The target was DNA-3-methyladenine glycosylase from Streptomyces.

Target sequence: MSTKIITEHPAWQTTAKEERARLVEHGGAAWLAVWNHRSEHLALWPVTGDPAAEQPPVAYTSPIELPAAPEQAAPLFDELVRLGTVARLTNPSLWDAIVTAILRQVVTAKQAARKHRAFYTAYGRTLATAAGEFATVPTPETVLGISDDGFAAVGAKFNRNALRAAAEAYLDRGEHWATLDPESLIKELVEVRRIGPWTAAAAAADFTGDFSIYPHGDLAVRTWARKAAPALDFPSSDSEFESMWRRWAPARTQLHALTLFTLTWGSNDLNGHGGPSSI

Starting binder: DDDFDRIKRLLQGYVSRLSEEQNEELLEILESLQEAIEENGSIRTVRRYAERFISLLQRKLGIPEGDRDENAEEIKATFERLLRRYEEQRR

Backbone model:
């Protein structure tokens, strides 16, 4: 059975060996995740902390969880089924998920990755690994200490007020938020100033791994659906796209799989861009 | 705020058609609008930022004034809802 990993998250970096790598903190340790596309294997290496600490969880979603393909959508579903099983590295940090969702506002995926890396490198804890240097998310306390010029220097000037509001709220309520189901988490996140429903849903999906509550009309989902099935006539508006998506996937698990697989298809397409073929 | 989140989501659809400098200019106007609201700025000031945003977006995308772009019209409508809500709050 083929297995693919979703690497749509901006924390994934392409290594010198053309592998996808990401640092996550879990169980009091920092872990380097490295995806080898040839072996279809995710290796998890402790970088700091107790090497006996629990590894970050990896979720697997089978293509059998996709809805039955509507007749008019068969070209998209054929592409999604070809992915096989989709692996997803859990984001164990709600704070990381919130920061990431804010930094992804109103930028391309490429711009989001550059801004994310610049922000984390400048203000996070940098760790040397076998795959290069990676940084952990800047703490809420650190974020509150960043000047306006400090945000501008990393391309995050626009995000400064949302990040500060999120940092203040997280210091107060973050432990509570981490216990909530996805819908309740979204409801409470939108109460933070400068965090709206789209950002809250993206953060909640990132943290909980439940993509049924993802903002399905997101440009990324629409873009990859169109590229996977260029012959289909998709709605141009995000609202109409989301309505169609929900009609195709009426069950929660189907909606989760449909969105997750579409984002995974796109992240594997990005892995094939720009790089030479290698053998 | 729901209205600002909606405007950002709609603007997301234009980001690849703009340079990074153009996008930063639009985002600065949007941030100034949000700050003006938080500082209890006049309705005139908030409306001026909204109008400047729309005019700049249309000019950078090459959409002639008077022509229709479905997403640009929805951004305008969202700003009008935001302005009406802001005016009602200040009463």
């Amino acid at each position: 059975m083929s297995t693919k990993i979703i690497t749509e998250h901006p924390a994934w970096q392409t290594t010198a060996k053309e592998e996808r790598a990401r640092l996550v903190e879990h169980g009091g340790a920092a872990w380097l995740a490295v995806w080898n596309h040839r072996s279809e294997h995710l290796a998890l290496w402790p970088v700091t902390g107790d090497p006996a600490a629990e590894q970050p969880p990896v979720a697997y979603t089978s293509p059998i969880e996709l809805p039955a393909a509507p007749e008019q959508a068969a070209p998209l579903f054929d592409e999604l089924v070809r992915l096989g099983t989709v692996a997803r590295l859990t984001n164990p940090s709600l704070w990381d998920a919130i920061v990431t969702a804010i930094l992804r506002q109103v930028v391309t995926a490429k711009q989001a990755a550059r801004k994310h890396r610049a922000f984390y490198t400048a203000y996070g804890r940098t760790l040397a690994t076998a795959a290069g240097e990676f940084a952990t998310v800047p703490t809420p306390e650190t974020v509150l200490g960043i000047s306006d010029d400090g945000f501008a220097a990393v391309g995050a000037k626009f995000n400064r007020n949302a990040l500060r509001a999120a940092a203040e709220a997280y210091l107060d309520r973050g432990e509570h938020w981490a216990t909530l189901d996805p819908e309740s988490l979204i409801k409470e996140l939108v109460e933070v100033r400068r965090i709206g429903p789209w950002t809250a849903a993206a953060a909640a999906a990132d943290f909980t791994g439940d993509f049924s509550i993802y903002p399905h009309g997101d440009l990324a989902v629409r873009t990859w659906a169109r590229k996977a099935a260029p012959a289909l006539d998709f709605p141009s508006s995000d609202s109409e796209f989301e309505s169609m998506w929900r009609r195709w996937a009426p069950a929660r698990t189907q909606l989760h799989a449909l969105t997750l697989f579409t984002l995974t298809w796109g992240s594997n397409d990005l892995n094939g861009h720009g790089g030479p073929s290698s053998i | 705020d729901d209205d600002f989140d909606r405007i950002k989501r709609l603007l997301q659809g234009y980001v690849s058609r703009l340079s990074e400098e153009q996008n930063e200019e639009l985002l600065e106007i949007l941030e100034s609008l949000q700050e003006a609201i938080e500082e209890n700025g006049s309705i005139r000031t908030v409306r001026r930022y909204a109008e400047r945003f729309i005019s700049l977006l249309q000019r950078k995308l090459g959409i002639p004034e008077g022509d229709r772009d479905e997403n640009a019209e929805e951004i305008k409508a969202t700003f009008e809802r935001l302005l009406r809500r802001y005016e009602e709050q200040r009463r």

All structures and binding effects described here were predicted by computation, not measured in experiments.

The starting binder served as the reference, and its first mutant carried Gly13 to Asp, Leu27 to Gly and Glu31 to Ile. The predicted outcome was a large loss of binding. Asp13 gained a salt bridge to target Arg222, but Gly27 gave up leucine's packing against target Val106 and Phe158. Ile31 reached that phenylalanine while forfeiting polar bonds to target Asn161 and Arg194. These losses probably outweighed the gains, and glycine may also have destabilized the binder's second helix.

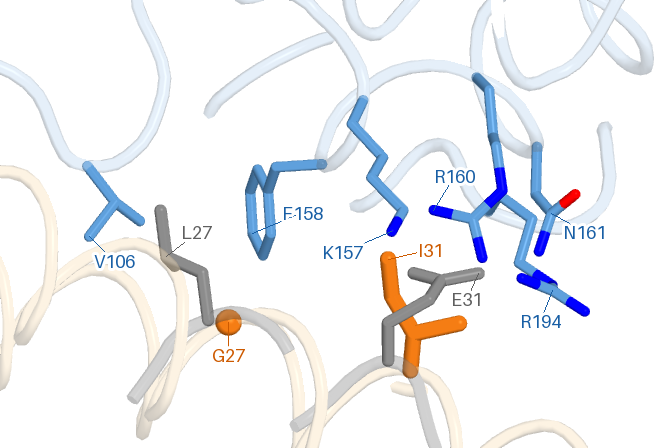
Glu31 to Ile and Leu27 to Gly, with old side chains gray, new ones orange, and target residues including Val106, Phe158 and Arg194 blue. The close-ups each come from a single predicted structure, whose polar contacts are dashed; the text counts only contacts that most of the models share.

The next mutant combined Asp5 to Tyr, Arg6 to Met and Glu31 to Asp. Judged against the reference, its modeled hold was looser. In the first helix, Tyr5 lost aspartate's hydrogen bond to the backbone of target Trp198, and Met6 lost the salt bridge to target Asp238. Asp31 paired with target Arg160 and Arg194, so the first-helix changes seemed the likelier cause.

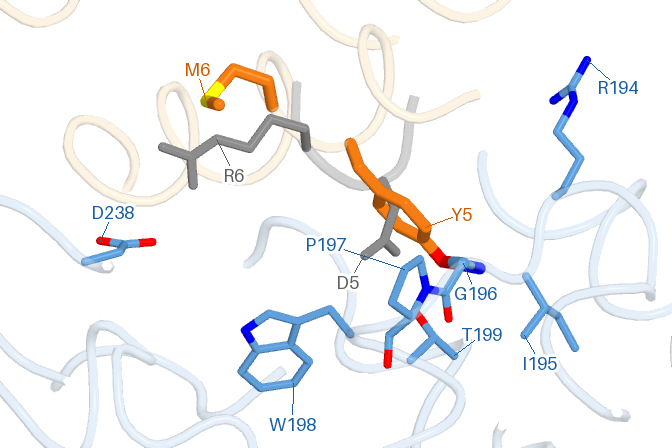
Asp5 to Tyr and Arg6 to Met, with target Pro197, Trp198 and Asp238.

Asp5 to Tyr was then modeled with Val15 to Phe and Glu35 to Leu, and the set appeared to impair binding severely. Tyr5 bonded to the target backbone at Ile195 instead of Trp198, and Phe15 found no new partners. Leu35 could not replace glutamate's bonds to target Arg160 and Asn161. Binder Gln12 also lost its hydrogen bonds to the backbone of target Val106 and Val107, suggesting a wider disturbance.

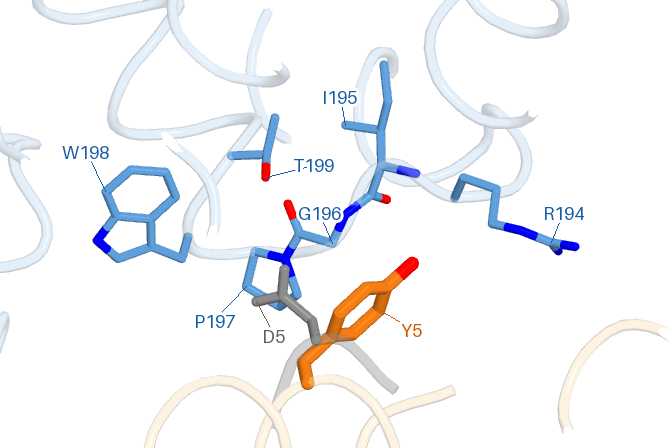
Asp5 to Tyr, with target Ile195, Gly196, Pro197 and Trp198.

Together, Arg6 to His, Arg9 to Tyr and Ser16 to Val pushed predicted binding sharply downward. Both arginines had formed salt bridges with target Asp238. Tyr9 still lay against target Trp198 and hydrogen-bonded to that aspartate, and Val16 reached target Gly275, but His6 made no lasting contact. Neutral contacts seemed a poor exchange for all the positive charge at this acidic site.

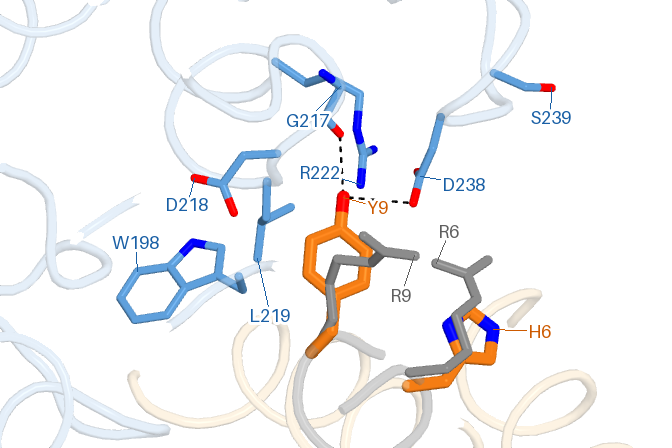
Arg9 to Tyr and Arg6 to His, with target Trp198, Asp218 and Asp238.

For Leu27 to Ile with Gln34 to Glu, the computed outcome was a large loss of affinity. Ile27 retained leucine's partners, target Val106 and Phe158, and Glu34 added a salt bridge to target Arg194, although binder Gln12 lost its backbone bond to target Val106. The contacts did not readily explain so large an effect.

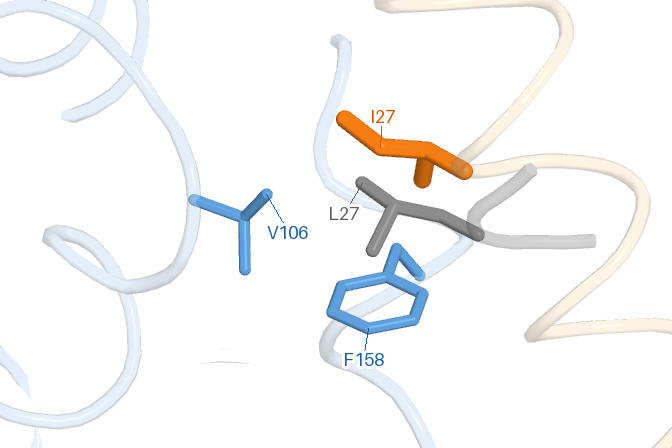
Leu27 to Ile, with target Val106 and Phe158.

With Asn23 to Thr and Asp69 to Arg, the predicted hold was about as firm as that of the reference, which was retained. Thr23 only grazed target Val106, whose backbone had been hydrogen-bonded to the asparagine, so that bond appeared dispensable. Position 69, in a binder loop, made no sustained target contact with either side chain.

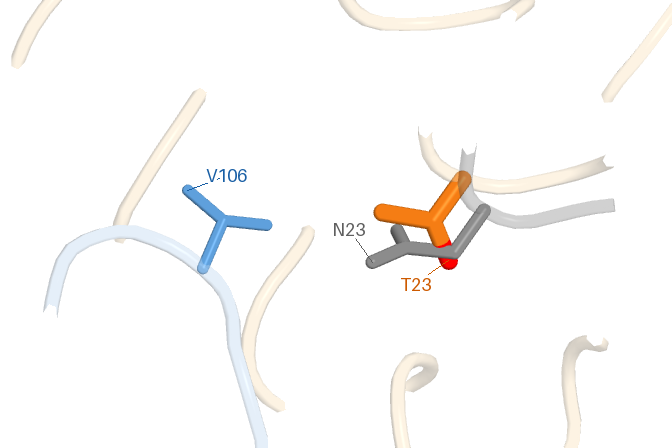
Asn23 to Thr, with target Val106.

Modeling Asp5 to Val with Gln34 to Trp left binding essentially unaffected, and neither change was kept. Val5 abandoned target Gly196, Pro197 and Trp198, while Trp34 stayed against target Arg194. The binder shifted, losing its Arg6 salt bridge but bringing its Glu28 against target Lys157. The new placement may have offset the losses.

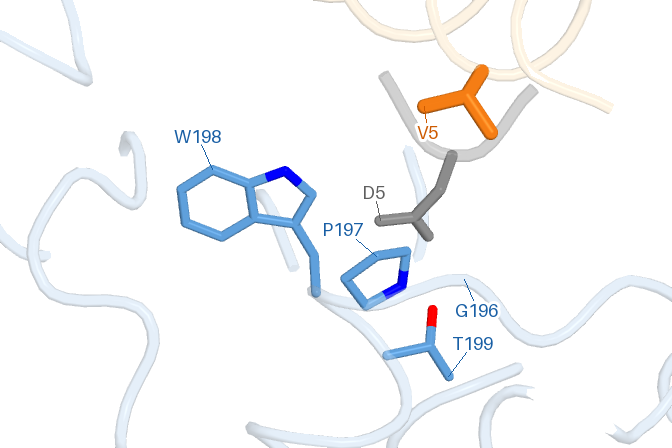
Asp5 to Val, with target Gly196, Pro197 and Trp198.

Arg9 to Gln, Gln12 to Asp and Glu70 to Ala moved computed binding downward. Gln9 scarcely reached target Trp198 and Asp238, while position 70 had little contact to lose. Asp12 lacked glutamine's backbone bonds to target Val106 and Val107 and placed a negative charge near target Asp218, probably adding repulsion.

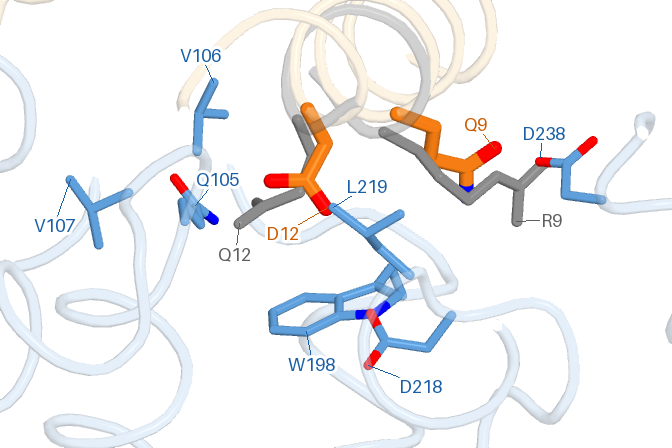
Gln12 to Asp and Arg9 to Gln, with target Val106, Val107, Trp198, Asp218 and Asp238.

The predicted result of Lys8 to Glu, Leu27 to Met and Glu38 to Asp was a loss of binding. Glu8 remained against target Val106 but no longer engaged target Gln105 or Phe158. Met27 kept leucine's partners, and the shorter Asp38 switched its salt bridge from target Arg194 to Arg193. No single change could be blamed.

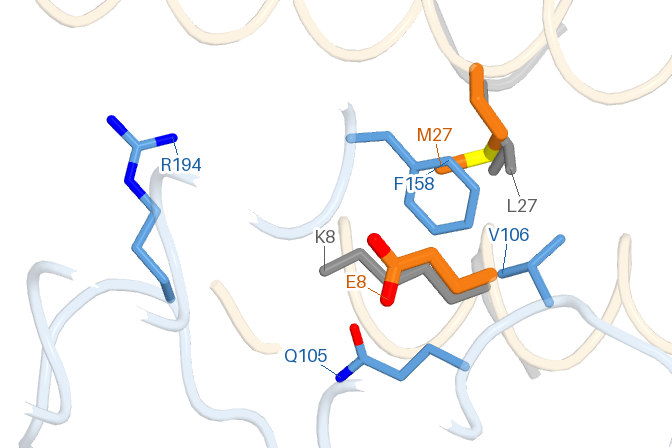
Lys8 to Glu and Leu27 to Met, with target Gln105, Val106 and Phe158.

Another mutant joined Lys8 to Glu with Arg9 to Leu and Glu35 to Arg. Beside the reference, its expected hold was far looser. It could not be placed reliably on the target, so its contacts were unknown. Plausibly, it suffered from removing a partner of target Asp238 and putting a positive charge where glutamate had paired with target Arg160.

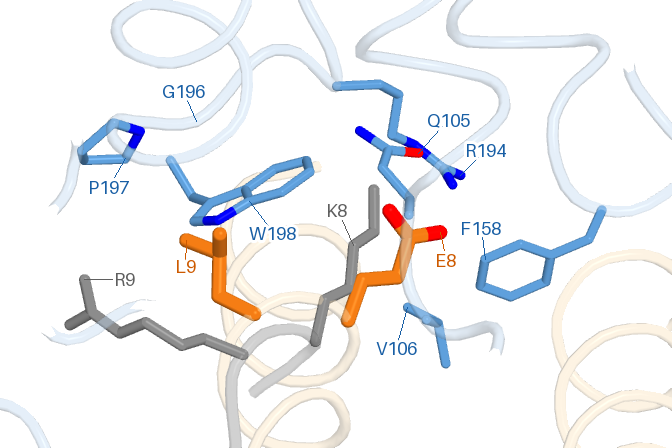
Lys8 to Glu and Arg9 to Leu, with target Gln105, Val106 and Trp198.

Gly13 to Arg, Asn23 to Thr and Glu31 to Asp were modeled together and appeared to enhance binding. This mutant became the reference. Arg13 formed a salt bridge to target Asp238, despite lying near the like charge of target Arg222. Asp31 kept the bonds to target Asn161 and Arg194 and added a salt bridge to target Arg160, while Thr23 again gave up the backbone bond. Better charge pairing on both helices was a likely explanation, though no change was tested alone.

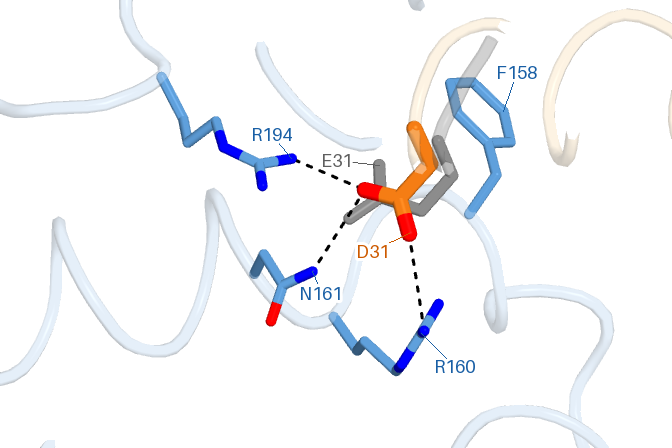
Glu31 to Asp, with target Phe158, Arg160, Asn161 and Arg194.

On this background, Asp5 to Leu, Arg9 to Ile and Gln34 to Met drove predicted binding steeply downward. Leu5 touched target Trp198 without bonding to its backbone, and Ile9 lost both that tryptophan and the salt bridge to target Asp238. The binder shifted, and Met34 gained packing against target Phe158, apparently too little to repay the lost polar bonds.

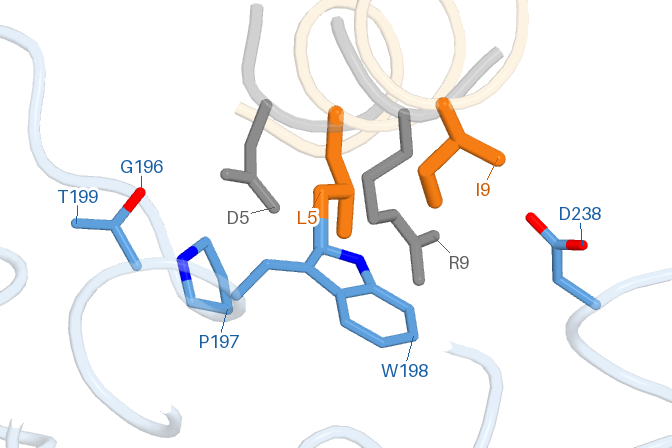
Asp5 to Leu and Arg9 to Ile, with target Pro197, Trp198 and Asp238.

The computed outcome of Lys8 to Gln with Ser16 to Pro was an improvement in binding, and both changes entered the reference. Gln8 stayed against target Val106 without lysine's hydrogen bond to target Gln105, and Pro16 only brushed target Thr108. Binder Asp31 gained packing against target Phe158, yet binder Arg9 lost its salt bridge and binder Val15 its packing. The contacts left the gain largely unexplained.

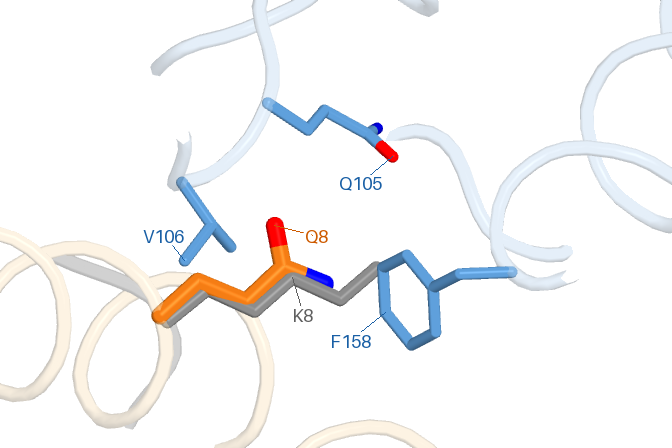
Lys8 to Gln, with target Gln105, Val106 and Phe158.

A mutant bearing Arg13 to Lys, Glu28 to Thr and Glu70 to Ala was predicted to hold about as firmly as the reference, and was not adopted. Lys13 lost the salt bridge to target Asp238, and binder Gln12 lost its backbone bond to target Val107. Positions 28 and 70 had contributed little contact. The Arg13 bridge thus seemed inessential here, perhaps because binder Arg6 served the same aspartate.

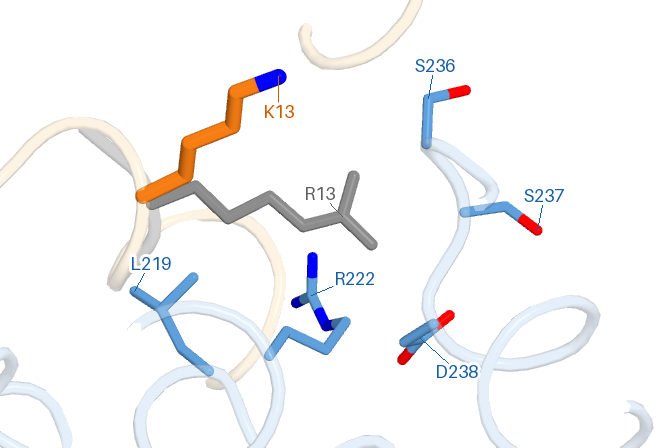
Arg13 to Lys, with target Leu219, Arg222 and Asp238.

The best design overall therefore carried Lys8 to Gln, Gly13 to Arg, Ser16 to Pro, Asn23 to Thr and Glu31 to Asp. It was predicted to bind better than the starting binder, with a confidently modeled interface.

Final binder: DDDFDRIQRLLQRYVPRLSEEQTEELLEILDSLQEAIEENGSIRTVRRYAERFISLLQRKLGIPEGDRDENAEEIKATFERLLRRYEEQRR

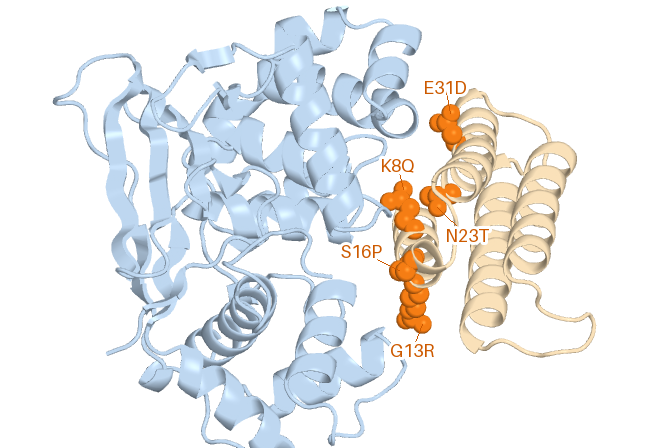
The whole final complex, with the target pale blue, the binder pale orange and side chains that differ from the start as orange spheres.

The predictions favored a binder with a small hydrophobic center flanked by complementary charges. At the center, binder Leu11, Leu27 and Leu30 covered target Val106 and Phe158, while glutamines at positions 8 and 12 lay against that valine, the latter also bonding to the neighboring backbone. The first helix did best with Asp5 at the backbone of target Trp198, Arg9 against that tryptophan, and positive charge from positions 6 and 13 facing target Asp238. The second helix did best with acidic residues at 31, 35 and 38, alongside Gln34, facing target Arg160, Asn161 and Arg194. Binder Glu20 paired with target Arg114 but was never varied.

The predictions disfavored mutants that replaced binder Arg6, Arg9, Leu27 or Glu35, put an acid at position 8 or 12, or put tyrosine at 5, whereas positions 23 and 69 appeared tolerant. Because the changes always came in groups, each of these preferences remained an inference.